The starting design was a nanobody (VHH) set against a helix-turn-helix transcriptional regulator from Cyanophyceae, whose sequence here may represent a single domain.

Target: MPENKSLTYSQLQQAIDYIHAHLNRDLSLAELASVVNISPTYCASLFKRTMGISPHQYVIQRRVKQANFSSKIYRF

Starting design: QVQLQESGGGLVQAGGSLRLSCAASGNTLSDYAVGWYRQAPGKEREFVAGIRSGFTIYADSVKGRFTISRDNAKNTVYLQMNSLKPEDTAVYYCAAGEHFLEYDYWGQGTQVTVSS

All structures and binding outcomes described here were predicted computationally, and none was measured. Numbering runs sequentially along each chain, without an antibody scheme. Residues belong to the binder unless marked as the target's.

In CDR3, L101 lay against target Y9, L12 and Q13, and F100 against target L12 and T50. H99 rested on target M51, I53, Y58 and Q61, hydrogen bonding to Q61 and the M51 backbone. E98 also bonded to target Q61, while E102 bonded to target H20 and Y58 and formed a salt bridge with target R62. In CDR2, R52 lay along target T50 and M51 and hydrogen bonded to the backbone of target R49 and T50. F55 met target S6 and R49, and both I57 and framework F47 leaned on target Y9.

Each mutant was made from the best design so far, called the parent, and compared with it.

## Mutant 1: Y58H and L101K

Y58H with L101K ranked far worse than the parent and was discarded. No reliable bound structure emerged. Y58, in CDR2, had only grazed target Y9, whereas L101 had sat firmly against target Y9, L12 and Q13. A charge on that largely nonpolar helical face was the likelier problem, although the edits were not separated.

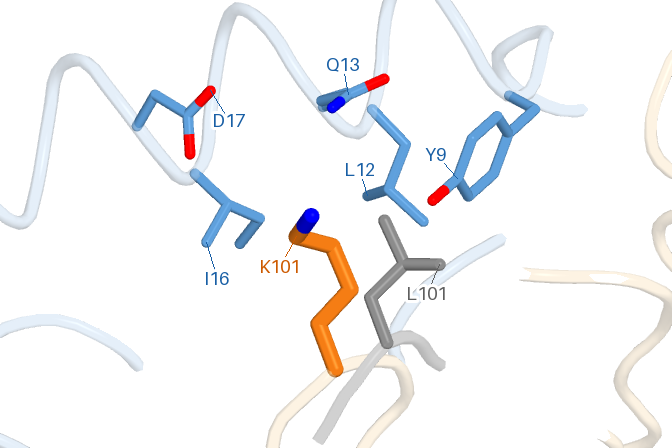
L101K near target Y9, L12, Q13, I16 and D17, with the old side chain gray, the new one orange and target residues blue. Throughout, dashed lines are the polar contacts of just the one model drawn; a bond that most other predictions lack is treated as absent in the text.

## Mutant 2: R52P, E98Q and F100L

Predicted affinity fell sharply with R52P, E98Q and F100L, and the parent was kept. The mutant could not be placed with confidence. Proline cannot reproduce the hydrogen bonds from R52 to the target backbone, and leucine offered target L12 and T50 less surface than F100. Glutamine could in principle have kept the bond to target Q61.

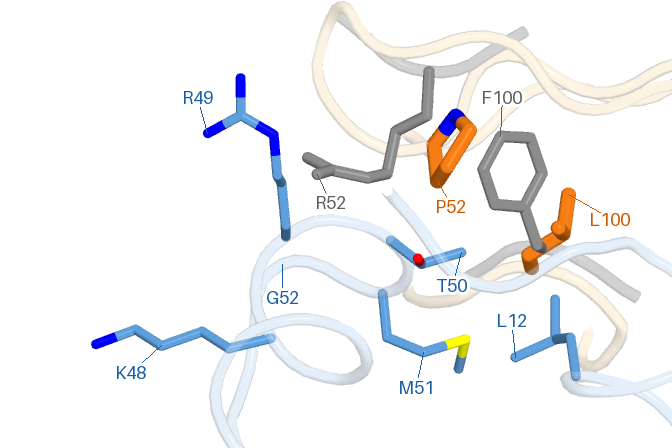
R52P and F100L with target L12, R49, T50 and M51.

## Mutant 3: I57L and A59Q

The CDR2 edits I57L and A59Q ranked better and were carried forward. L57 kept the contact with target Y9 and added target T8. Q59 lay against the Y9 ring, which alanine had scarcely reached, and E102 also packed against target R62. Fuller coverage of this tyrosine may explain the gain, but neither edit was tested alone.

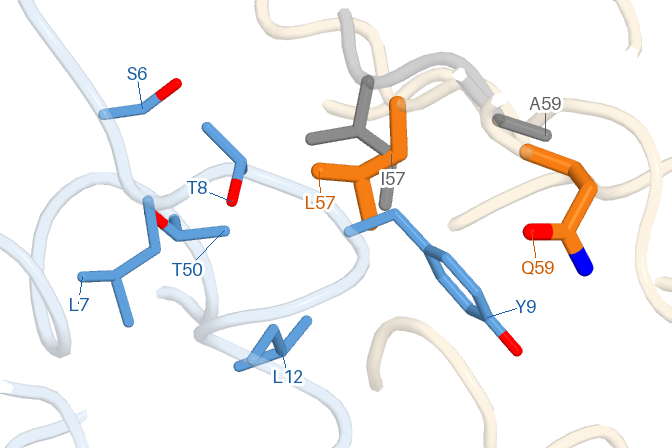
I57L and A59Q beside target T8, Y9 and L12.

## Mutant 4: G54D, H99F and E102V

The mutant carrying G54D, H99F and E102V was expected to be a stronger binder and became the parent. F99 gave up the histidine's hydrogen bonds but covered target M51, I53, Y58 and Q61, a mostly hydrophobic patch suited to a phenyl ring. V102 lost the glutamate's bond to target Y58 and salt bridge to target R62, leaving only light contact. Position 54 made no lasting contact before or after, while D104 paired with target K65. Together, the changes suggested that those lost polar bonds were dispensable.

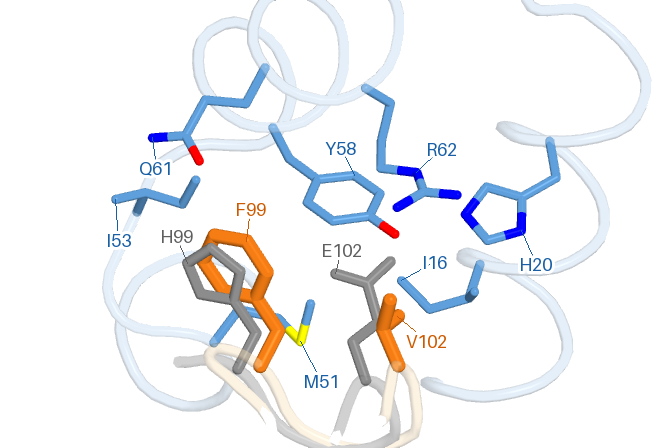
H99F and E102V among target H20, M51, I53, Y58, Q61 and R62.

## Mutant 5: L101I

L101I was expected to reduce affinity and was not kept. Isoleucine still met target Y9, L12 and Q13 and even added target I16, but L57 and Q59 lost their packing against target Y9. Branching nearer the backbone may have shifted how the binder sat, suggesting that shape mattered here as well as hydrophobicity.

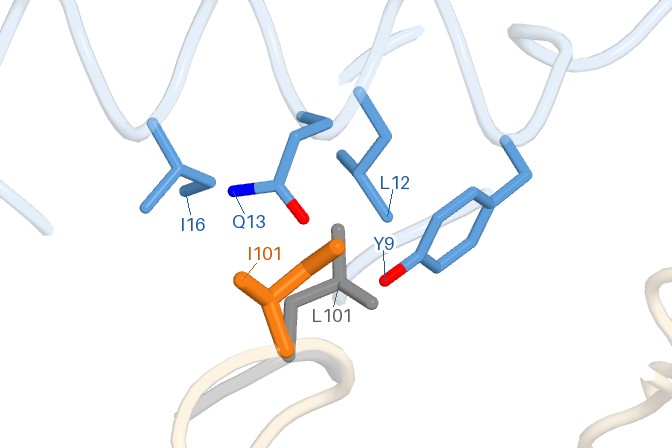
L101I against target Y9, L12, Q13 and I16.

## Mutant 6: F55N, Y58W and L101W

Combining F55N, Y58W and L101W gave a far worse ranking, so the parent stood. No dependable complex was predicted. Asparagine replaced the ring beside target S6 and R49, and tryptophans replaced the peripheral Y58 and the closely fitted L101. Crowding against the target helix at position 101 was one possible cause.

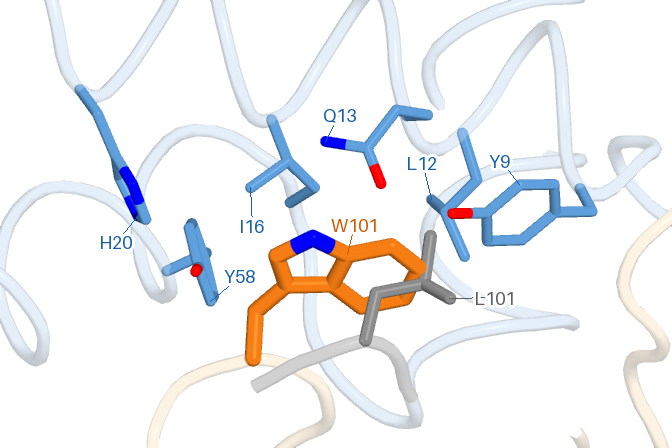
L101W with target Y9, L12, Q13 and I16.

## Mutant 7: F55V

Predicted affinity increased with F55V, which was carried forward. Valine stayed against target R49 but no longer reached target S6. D54 gained a salt bridge with target R49, while D104 lost its own with target K65. The smaller side chain may have let the neighboring aspartate approach the arginine.

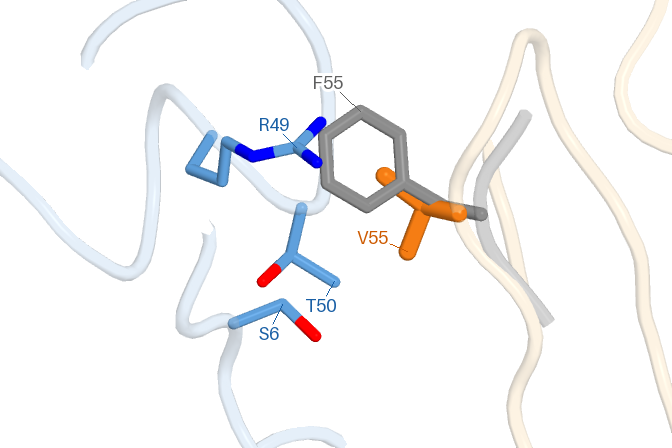
F55V near target S6, R49 and T50.

## Mutant 8: R52I

R52I was expected to give a much weaker binder and was dropped. Despite lying near the like charge of target R49, the arginine had bonded to the backbone of target R49 and T50 and rested on target M51. Isoleucine merely brushed target T50, and V55 lost contact with target R49. The long, polar arginine apparently helped seat CDR2 at the end of this helix.

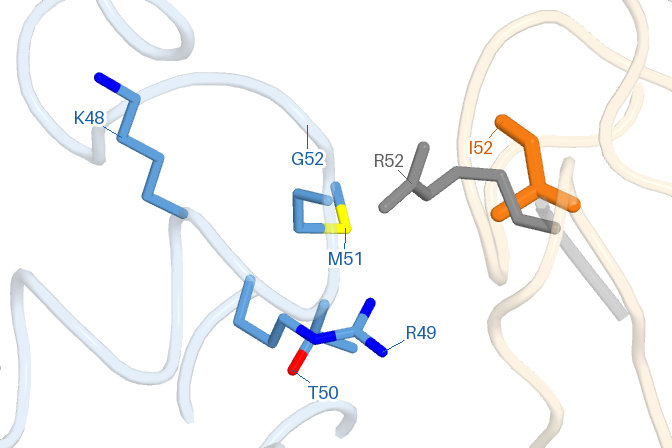
R52I facing target R49, T50, M51 and G52.

## Mutant 9: R52L, E98F and V102Y

With R52L, E98F and V102Y, the design ranked far below the parent, which was retained. L52 preserved the contact with target M51 but not the backbone bonds. F98 lost the salt bridge that E98 had by then formed with target K65 and found no new partner.

Y102 lay against target H20, R62 and K65 and hydrogen bonded to R62, while F100 gained target M51 and D104 paired with target K65. These additions did not compensate, and the result of R52I pointed to the missing arginine.

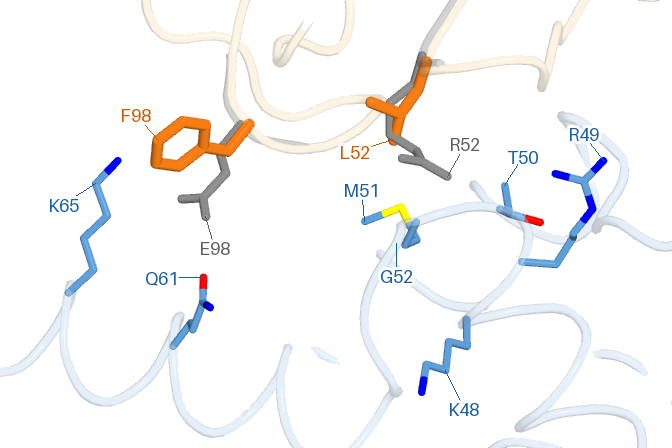
R52L and E98F with target R49, T50, M51, Q61 and K65.

## Mutant 10: D54E, E98S and F100R

D54E, E98S and F100R together were expected to reduce affinity greatly and were set aside. The binding geometry was uncertain. The edits lengthened the acid paired with target R49, removed the one paired with target K65, and put a charge where F100 had met target L12 and T50. That charge seemed poorly suited to its surroundings, but its effect was not isolated.

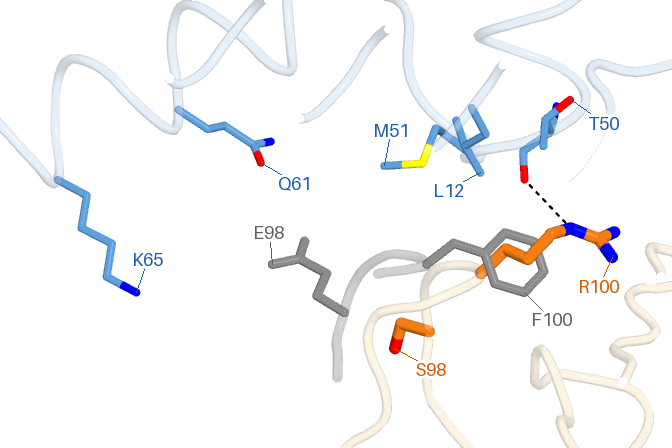
F100R and E98S near target L12, T50, M51, Q61 and K65.

## Mutant 11: Y58F

Y58F ranked about level with the parent and was not adopted. Both rings made only glancing contact with target Y9, so the hydroxyl appeared to contribute little.

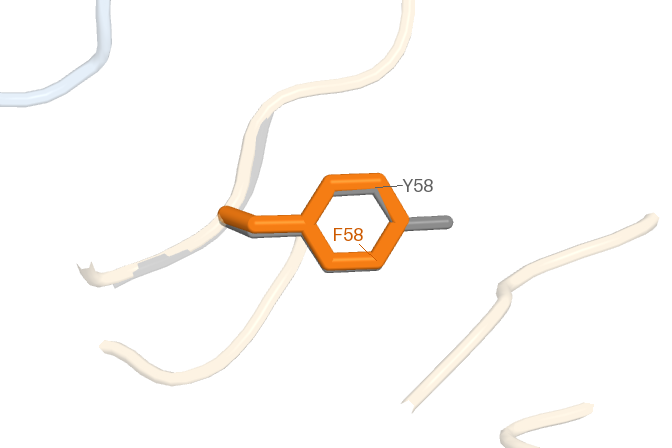
Y58F, with no target residue close enough to be drawn.

## Mutant 12: D104E

Predicted affinity was essentially unchanged by the CDR3 edit D104E, and the parent remained. The longer glutamate formed a salt bridge with target K65, where aspartate had no consistent contact in this parent. Such pairs often add little when exposed, since water competes for both charges.

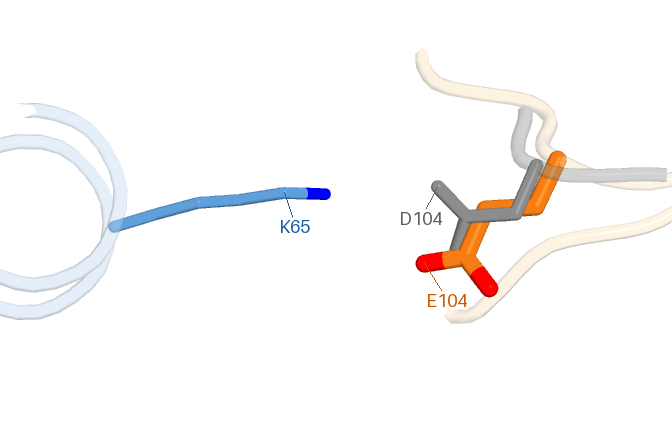
D104E beside target K65.

## Mutant 13: D31T, Q59A and V102E

The combination of D31T, Q59A and V102E was expected to bind about as well as the parent and was not taken forward. Position 31, in CDR1, made no lasting contact with either side chain. A59 largely withdrew from target Y9, while E102 restored hydrogen bonds to target H20 and Y58. These changes were either individually minor or offset one another.

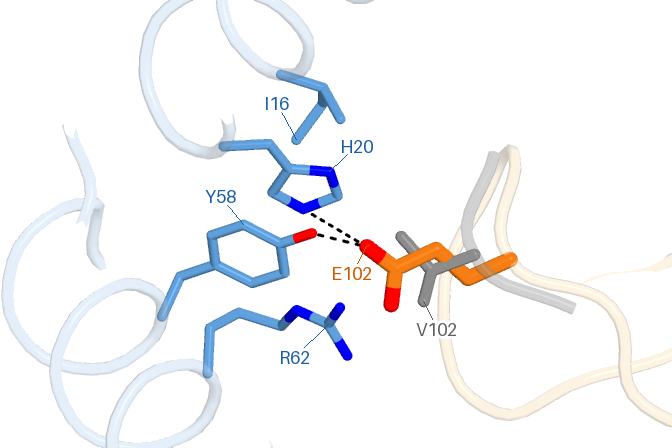
V102E with target I16, H20, Y58 and R62.

## Mutant 14: R52Y, V55A and L101F

A much weaker binder was expected from R52Y, V55A and L101F, leaving the parent in place. No convincing bound arrangement was found. The edits removed the arginine at the target backbone, trimmed the side chain against target R49, and placed a ring against target Y9, L12 and Q13. Earlier single edits at 52 and 101 had both ranked worse, so either position could have contributed.

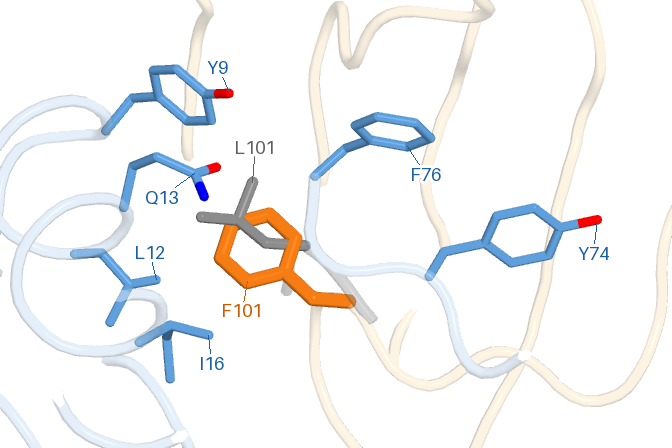
L101F near target Y9, L12, Q13 and I16.

## Mutant 15: R52Y, V55R and F99Y

Predicted affinity decreased with R52Y, V55R and F99Y, and none was retained. Y52 lost the backbone bonds and only skimmed target M51. R55 moved from target R49 to T50 and bonded to its backbone, perhaps partly standing in for R52, but D54 lost its salt bridge with target R49. Y99 still covered target M51, I53 and Y58 and added a hydrogen bond to target Q61, which was not enough to rescue the combination.

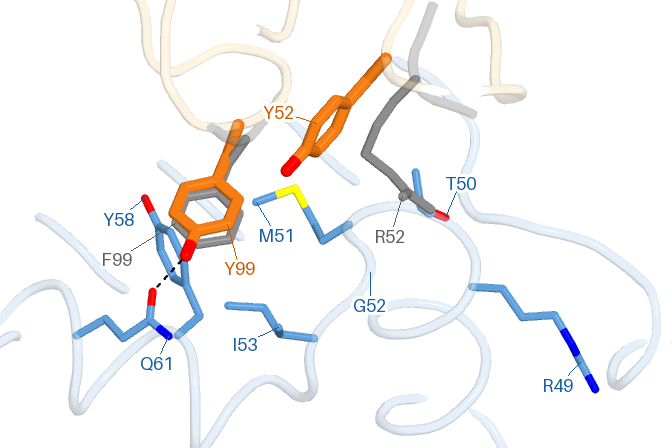
F99Y and R52Y among target R49, T50, M51, I53, Y58 and Q61.

## Mutant 16: S53R, E98L and F100P

S53R, E98L and F100P were together expected to enhance affinity and were adopted. Position 53 made no lasting contact before or after, and L98 gave up the salt bridge with target K65. P100 kept the contact with target L12 and exchanged target T50 for M51.

Elsewhere, V55 gained target S6, L57 target T8 and L101 target I16, while R52 lost its bond to the target T50 backbone. Proline may have stiffened CDR3 in a closer-fitting shape, though no edit could be credited alone.

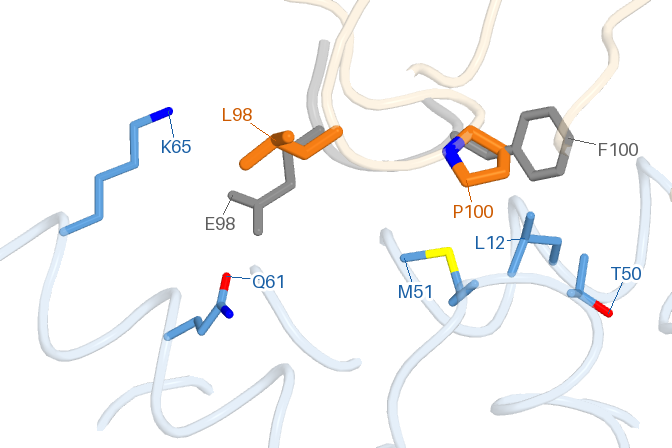
F100P and E98L with target L12, T50, M51, Q61 and K65.

## Final design and target preferences

Mutant 16 was the best design overall, ranking far above the start with a confidently predicted interface. It carried S53R, G54D, F55V, I57L, A59Q, E98L, H99F, F100P and E102V.

Final design: QVQLQESGGGLVQAGGSLRLSCAASGNTLSDYAVGWYRQAPGKEREFVAGIRRDVTLYQDSVKGRFTISRDNAKNTVYLQMNSLKPEDTAVYYCAAGLFPLVYDYWGQGTQVTVSS

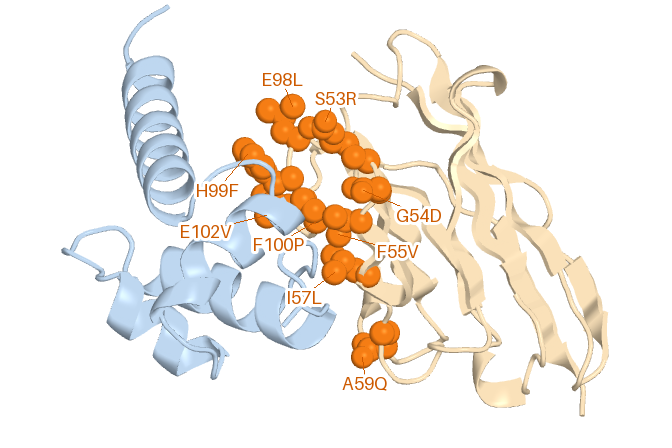
The final complex, with the target pale blue, the binder pale orange and side chains that differ from the start as orange spheres.

The predictions favored a mostly hydrophobic CDR3 tip: phenylalanine at 99 over target M51, I53, Y58 and Q61, proline at 100 against target L12 and M51, and leucine at 101 along target Y9, L12, Q13 and I16. Support for F99 and P100 came only from combined edits. F47, L57 and Q59 covered target Y9, while a compact V55 and an acidic D54 suited target R49.

Arginine was favored at 52, since every mutant replacing it ranked lower. Its backbone bonds may not be the whole reason, because only its contact with target M51 persisted in the final model.

The predictions argued against replacing R52 or L101, even with isoleucine, and against charge at 100 or 101, although charges were tried only in combinations. Extra polar bonds to target H20, Y58, R62 or K65 brought no evident gain in predicted affinity. What this target appeared to want most was closely fitted nonpolar side chains across Y9, L12 and M51.